# Substitutions in a nanobody against a QdtA cupin protein

The surface covered by this nanobody consisted mostly of loops, bearing polar and charged side chains, around a hydrophobic patch on the target's strands. The target was a sugar 3,4-ketoisomerase QdtA cupin domain-containing protein from Flavobacteriaceae. All structures and changes in binding were computed, and none was checked by experiment.

Target sequence: MTSNMGLIKGNNFTDDRGTVHFVNDFSMESVVRLYEISPKDTSIIRAWQAHKEECKWFYCTKGSFKVNVVKIDDFESPSEDLTVNSFELNASHPEVLFIPGGYANGFKAISENSKLMVFSNFGLDASKQDDYRYDTNKWIKNW

Starting nanobody: QVQLQESGGGLVQPGGSLRLSCAASGTSSRLSNMGWYRQAPGKERELVASILSARLTNYAESVEGRFTISRDNVKNTLYLQMNSLKPEDTAMYYCRDMRSLSWGQGTQVTVSS

Predicted structure:
């Protein structure tokens, strides 16, 4: 088993009371923390944050996001030419993006008033000790 | 408090296999958010494999395809099956419960011809 980075597909169900969005294949066994990011506007870029060990799950609850992830070769001095894997998360098409340890992530809202839910397997203290940051323009010049 | 006890280390020739065990006690009905780490002499402790659920495991590139993390929730035991061992796999191996941040005391693996 190599890498599990990628989308966990969900679906929705609509009746006269409204819609249920669900991602039943998202196992939450290891989730111990969550938070929600509401960017001020679509010009805001949050990149790059990386973890050697911490895993994260991204889920868009409103609007949409472009999410880029990069597998890191050397956390102290990552190569400039690493492959960028791009995903769109949209609240209308429920999907969870799993980002295991060893990856950097960056994202930008595509539409105004977007909200991104983030789940993690690390508590806050452990996460702070496994936090690596790189310049926003390192692997993508035009977000 | 979760207590962790590793076993199964030893001396093995290159190309050999070992199976490490980590017995957990102190109340957990499922072993999730668990990992195996190793520390070679003079190096920092590194994550080797982790298990987040029955179908969600992660591996360091250096061991991918050779090591397998698994669990037995009845025995409350975490395993690391290590195949095709190389001298660079020589290290003290630790299991960790990432939920409680508990560590085991470690088991030595030495791969030497």
């Amino acid at each position: 088993m190599t890498s599990n980075m990628g989308l966990i597909k969900g679906n929705n169900f609509t009746d006269d009371r409204g819609t249920v969005h669900f991602v039943n294949d998202f196992s939450m066994e290891s989730v111990v923390r969550l938070y929600e990011i509401s960017p001020k506007d679509t010009s805001i870029i949050r990149a790059w944050q990386a973890h050697k060990e911490e895993c994260k799950w991204f889920y868009c609850t409103k609007g949409s996001f472009k999410v880029n992830v990069v597998k890191i070769d050397d956390f102290e001095s990552p190569s400039e030419d690493l492959t960028v894997n791009s995903f769109e998360l949209n609240a209308s098409h429920p999907e969870v993006l799993f980002i295991p340890g060893g990856y950097a992530n960056g994202f930008k809202a595509i539409s105004e008033n977007s909200k991104l839910m983030v789940f993690s397997n690390f508590g806050l203290d452990a996460s702070k000790q496994d936090d690596y940051r790189y310049d926003t323009n390192k692997w993508i010049k035009n977000w | 408090q979760v207590q962790l006890q590793e076993s199964g280390g030893g001396l093995v020739q290159p190309g050999g296999s070992l199976r490490l065990s980590c017995a957990a006690s102190g109340t957990s009905s499922r072993l999730s958010n668990m990992g195996w780490y190793r520390q070679a002499p003079g190096k920092e402790r590194e994550l080797v494999a982790s298990i987040l659920s029955a179908r969600l495991t992660n591996y360091a590139e250096s061991v991918e395809g050779r090591f397998t993390i698994s669990r037995d929730n009845v025995k409350n035991t975490l395993y690391l099956q290590m195949n095709s061992l190389k001298p660079e796999d020589t290290a003290m191996y630790y299991c960790r419960d990432m939920r409680s941040l508990s560590w085991g005391q470690g088991t030595q693996v030495t791969v030497s011809s």

Residues are numbered sequentially along each chain, without an antibody numbering scheme. Each mutant was made from the running best, initially the starting nanobody, and compared with it.

## S32I

Variant S32I showed a large predicted loss in affinity. In the binder's CDR1, Ser32 had hydrogen-bonded to the backbone of target Glu29. Isoleucine lay against target Glu29 and Ser30 but had no hydroxyl for that bond, and the salt bridge from binder Arg71 to target Glu29 also disappeared.

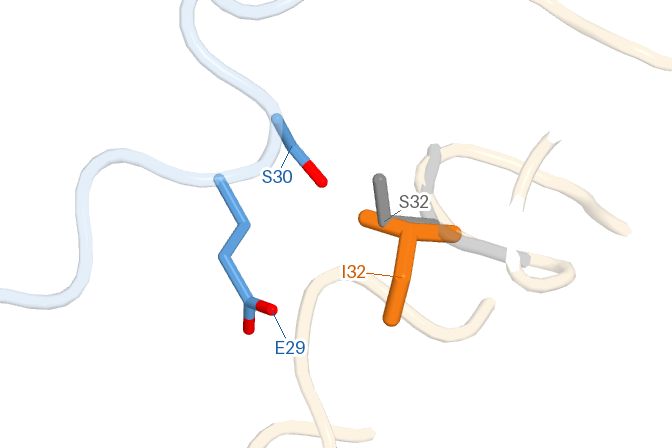
S32I beside target Glu29 and Ser30, with the old side chain gray, the new one orange and target residues blue. Here and below, any dashes link polar atoms that lie close in one sampled model; only those that persist from model to model count as bonds in the text.

## L52D, L56Y and Y59H

These CDR2 substitutions were predicted to reduce affinity sharply. Binder Leu52 had rested on target Cys55, Trp57 and Phe98, binder Leu56 also reached Phe98, and binder Tyr59 grazed target Met1. The mutant could not be placed reliably. A charge on the hydrophobic patch was a plausible cause, though it was not isolated.

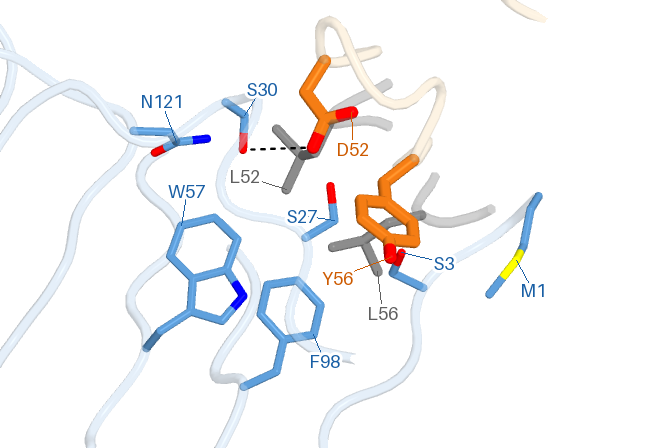
L52D and L56Y near target Ser30, Trp57 and Phe98.

## S32Y, N33Y and R55Y

With these three tyrosines, the modelled interface became far weaker, and its geometry was uncertain. Binder Ser32 and Asn33 had hydrogen-bonded to target Glu29, Ser30 and Asn121 between them, while binder Arg55 hardly reached target Asn4. Aromatic rings may have crowded the close polar contacts of CDR1.

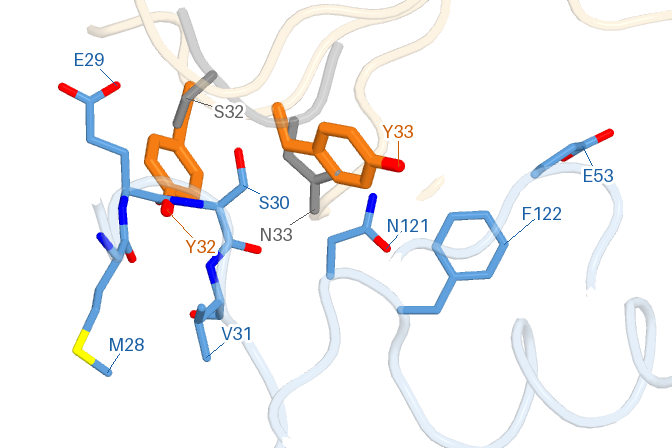
N33Y and S32Y, overlaid on the earlier pose, near target Glu29, Ser30 and Asn121.

## S32N

The S32N mutant was predicted to associate far less readily than the running best. Asparagine preserved the bond to the backbone of target Glu29, but neighboring binder Asn33 lost its backbone hydrogen bond to target Ser30. Even a polar replacement apparently disturbed the local fit.

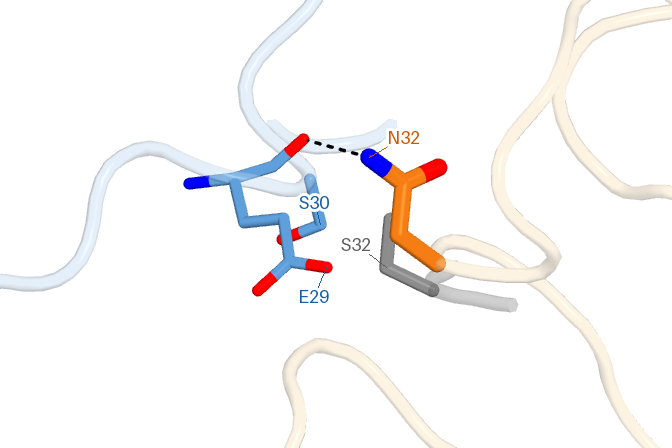
S32N beside target Glu29 and Ser30.

## N33H, I51S and S53N

This variant showed a large computed loss in affinity and had no dependable bound structure. Binder Ile51 and Ser53 had only brushed the target, whereas binder Asn33 had bonded to both the backbone and side chain of target Asn121. Losing that amide may have mattered, although I51S could also have unsettled the nanobody's core.

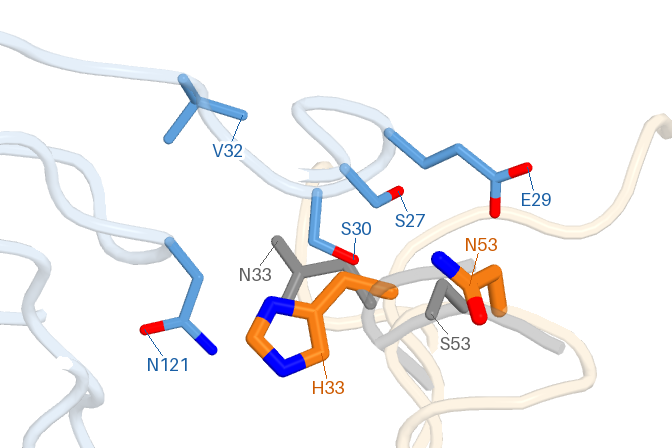
N33H and S53N, overlaid on the earlier pose, near target Glu29, Ser30 and Asn121.

## L52T

The L52T substitution greatly reduced predicted affinity. No reliable complex emerged, but the shorter, more polar threonine probably could not cover target Cys55, Trp57 and Phe98 as leucine had. This mutant isolated the sensitivity of binder position 52.

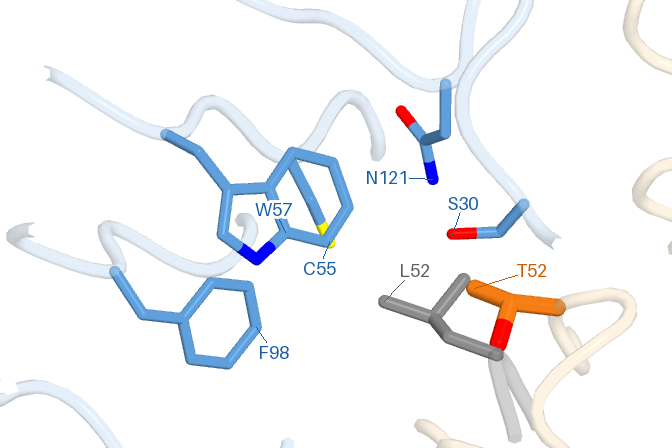
L52T near target Cys55, Trp57 and Phe98.

## R96K

Under R96K, the modelled interface became weaker. This CDR3 position kept its salt bridge to target Glu53. Elsewhere, binder Ser53 gained contact with target Glu29, while binder Ser32 lost its hydrogen bond there. Charge alone seemed insufficient, perhaps because arginine's reach helped position the nanobody.

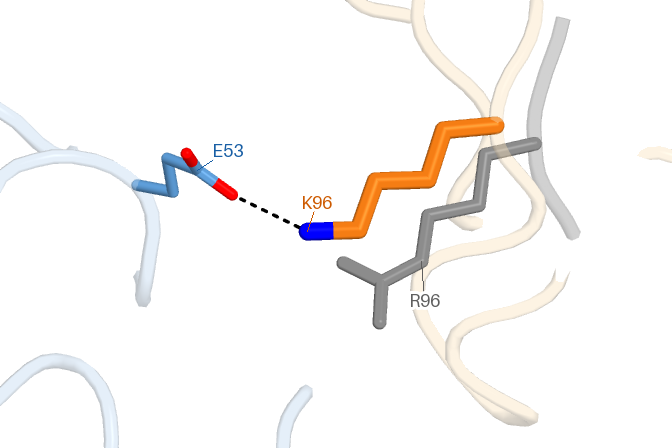
R96K beside target Glu53.

## S29F, S32I and S53T

This mutant was expected to bind far less well than the running best, and its placement was unresolved. Binder Ser29 had made no consistent contact, and binder Ser53 only marginal ones. S32I had been damaging alone and could have accounted for the loss, but the other substitutions were not tested separately.

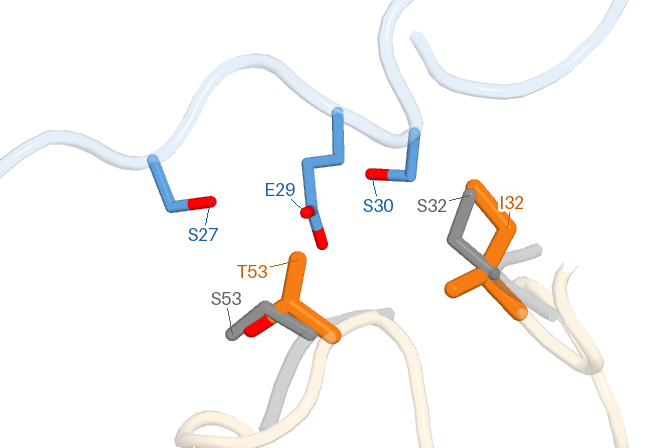
S32I and S53T near target Ser27, Glu29 and Ser30.

## S32E

Variant S32E showed a steep predicted fall in affinity, with no trustworthy binding arrangement. Where serine had bonded to the backbone of target Glu29, a longer, acidic side chain may have brought both crowding and charge repulsion.

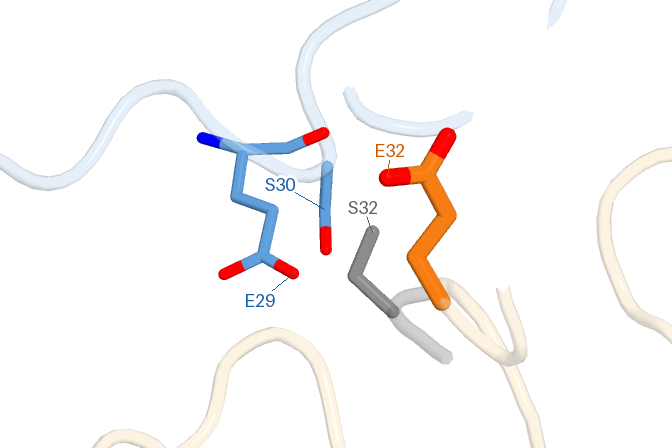
S32E beside target Glu29 and Ser30.

## T57M

The T57M substitution enhanced predicted affinity, and the mutant became the running best. Both residues at this CDR2 position hydrogen-bonded to target Asn4 through their backbone, so the contacts did not explain the gain.

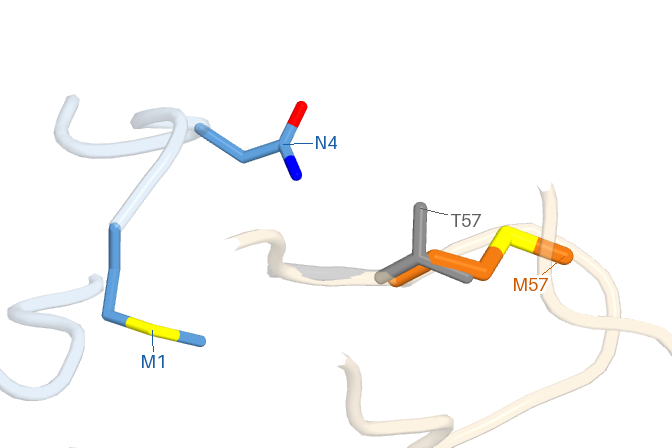
T57M near target Met1 and Asn4.

## N33W

Under N33W, the computed interface became far weaker, and the nanobody could not be positioned with confidence. Tryptophan was probably too bulky for the space beside target Ser30 and Asn121, and it lacked the amide with which binder Asn33 had bonded to the latter.

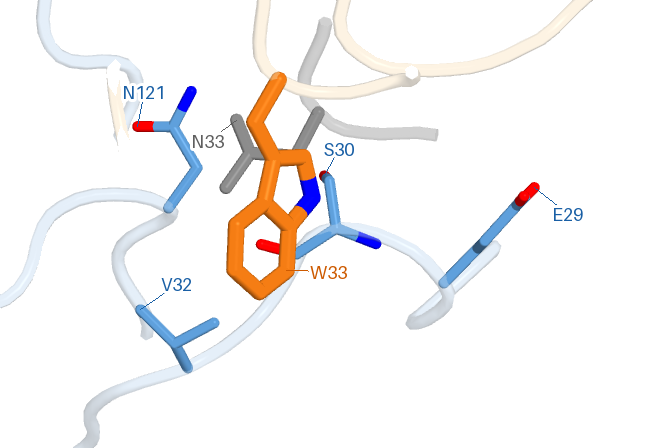
N33W near target Ser30, Val32 and Asn121.

## L101E

The L101E mutant was predicted to associate more readily than the running best and replaced it, retaining T57M. Leucine and glutamate alike only skimmed target Ala126 from the binder's CDR3. This peripheral position accepted a charge, but no contact accounted for the improvement.

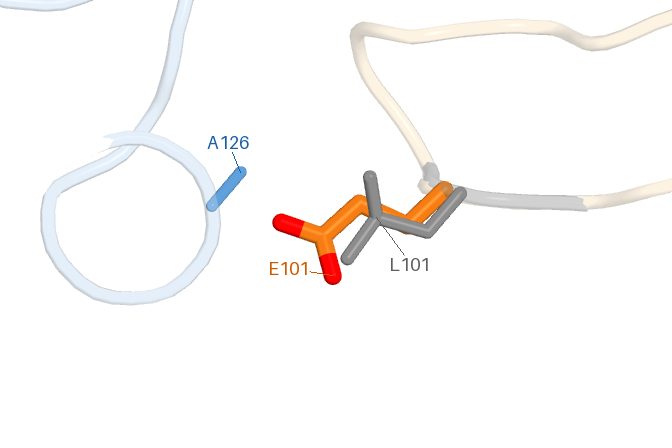
L101E near target Ala126.

## R30Q, L52N and S53D

This variant showed a large predicted loss in affinity and gave no credible complex. Binder Arg30 and Ser53 had touched target Glu29 only lightly. Removing Leu52 from the hydrophobic patch was a likely contributor, although making the binder more negative near that glutamate may also have hurt.

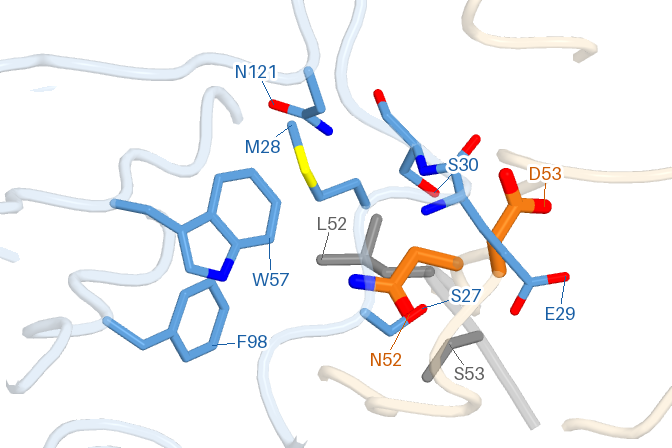
L52N and S53D, overlaid on the earlier pose, near target Glu29, Trp57 and Phe98.

## S32I revisited

The S32I substitution, now made alongside T57M and L101E, reduced predicted affinity, though less severely than before. Isoleucine again contacted target Glu29 and Ser30, at the expense of the hydrogen bond to the Glu29 backbone and the salt bridge from binder Arg71.

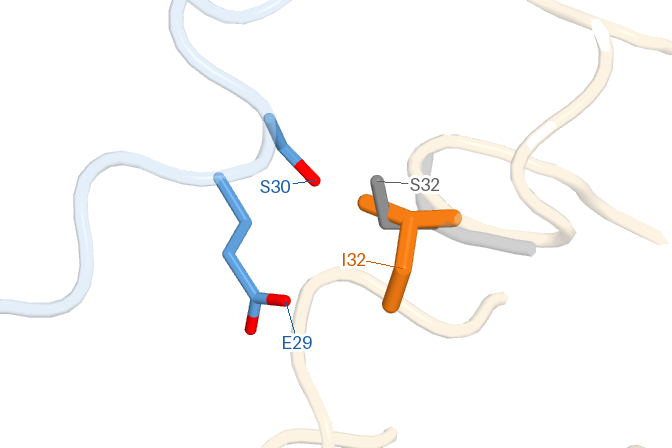
S32I beside target Glu29 and Ser30.

## L56G, N58W and R99S

With these substitutions, the modelled interface became far weaker, leaving the new contacts uncertain. Binder Leu56 had lain against target Asn4 and Phe98, and binder Asn58 had hydrogen-bonded to the same Asn4. Binder Arg99 had contacted target Val32 and bonded to the backbone of target Glu29. Shortening two contacting side chains or enlarging the third could each have contributed.

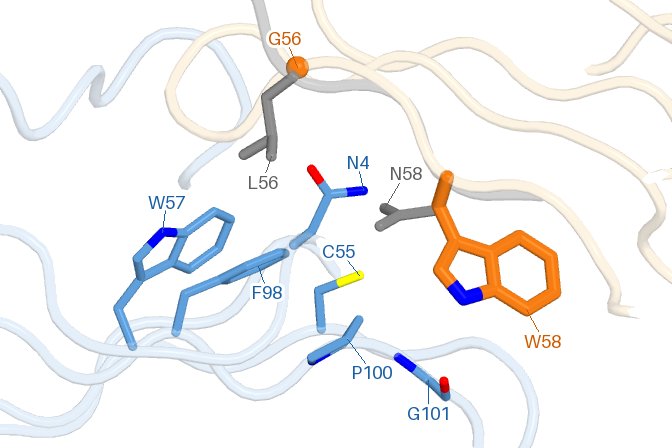
N58W and L56G, overlaid on the earlier pose, near target Asn4, Phe98 and Pro100.

## S29Y, S32I and N58L

This mutant was predicted to bind more tightly than the running best, and all three substitutions were carried forward. Binder Tyr29 made no lasting contact, and binder Ile32 brought the same contact changes as before. N58L exchanged a hydrogen bond to target Asn4 for packing against target Phe98, while binder Glu44 gained a salt bridge to target Lys52. Better coverage of the hydrophobic patch may have outweighed the cost of S32I, but no single substitution could be credited.

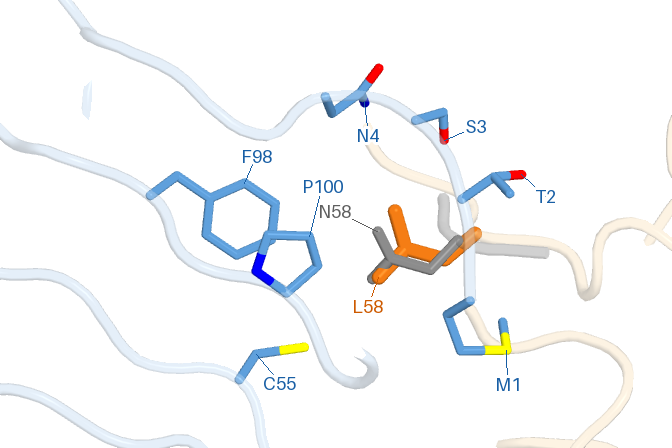
N58L near target Asn4, Cys55, Phe98 and Pro100.

## L52E

Variant L52E showed a large computed loss in affinity and was not kept. Glutamate added hydrogen bonds to target Ser30 and Asn121 but gave up target Cys55, Trp57 and Phe98. Although binder Ser53 gained contact with target Glu29, binder Asn33 lost a bond to target Asn121, and the salt bridges to target Lys52 and Glu53 disappeared. New polar bonds apparently could not replace the hydrophobic fit.

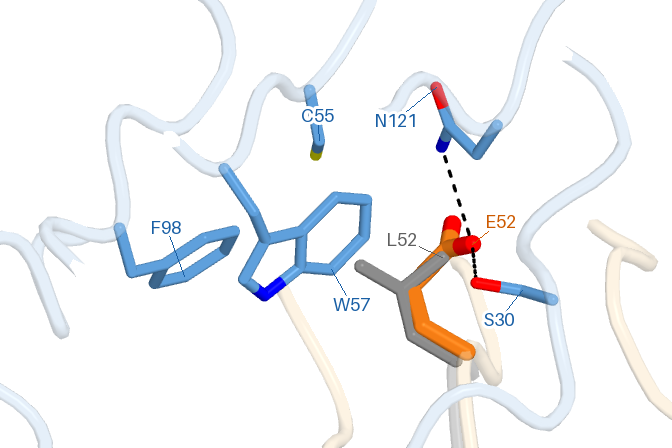
L52E near target Ser30, Trp57, Phe98 and Asn121.

## The resulting design and the target's preferences

The best design carried S29Y, S32I, T57M, N58L and L101E. Its interface was modelled with confidence, and it was predicted to bind far better than the starting nanobody.

Final sequence: QVQLQESGGGLVQPGGSLRLSCAASGTSYRLINMGWYRQAPGKERELVASILSARLMLYAESVEGRFTISRDNVKNTLYLQMNSLKPEDTAMYYCRDMRSESWGQGTQVTVSS

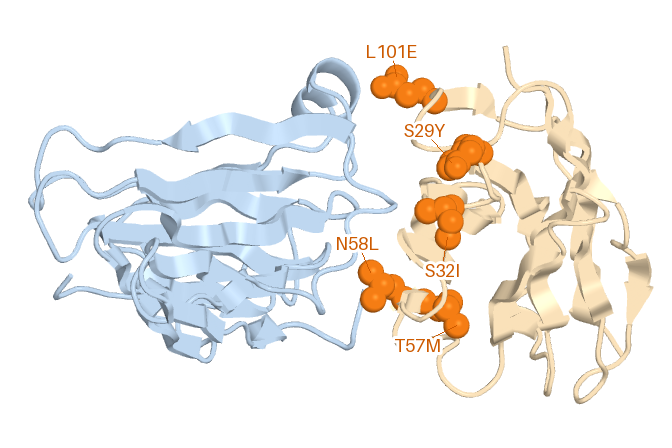
The final complex, with the target pale blue, the binder pale orange and the substituted side chains as orange spheres.

The predictions favored leucine at binder position 52, against target Cys55, Trp57 and Phe98, and asparagine at position 33, bonded to target Ser30 and Asn121. Binder Leu56 and Leu58 extended the hydrophobic contact, though neither was tested alone. Arginine was preferred to lysine at position 96, opposite target Glu53, and binder Met57 and Glu101 helped for reasons the contacts did not reveal.

The predictions argued against polar or acidic residues at binder position 52 and aromatic rings at position 33. At position 32, small, hydrogen-bonding serine outperformed every single replacement tried, and isoleucine entered an improved design only together with S29Y and N58L.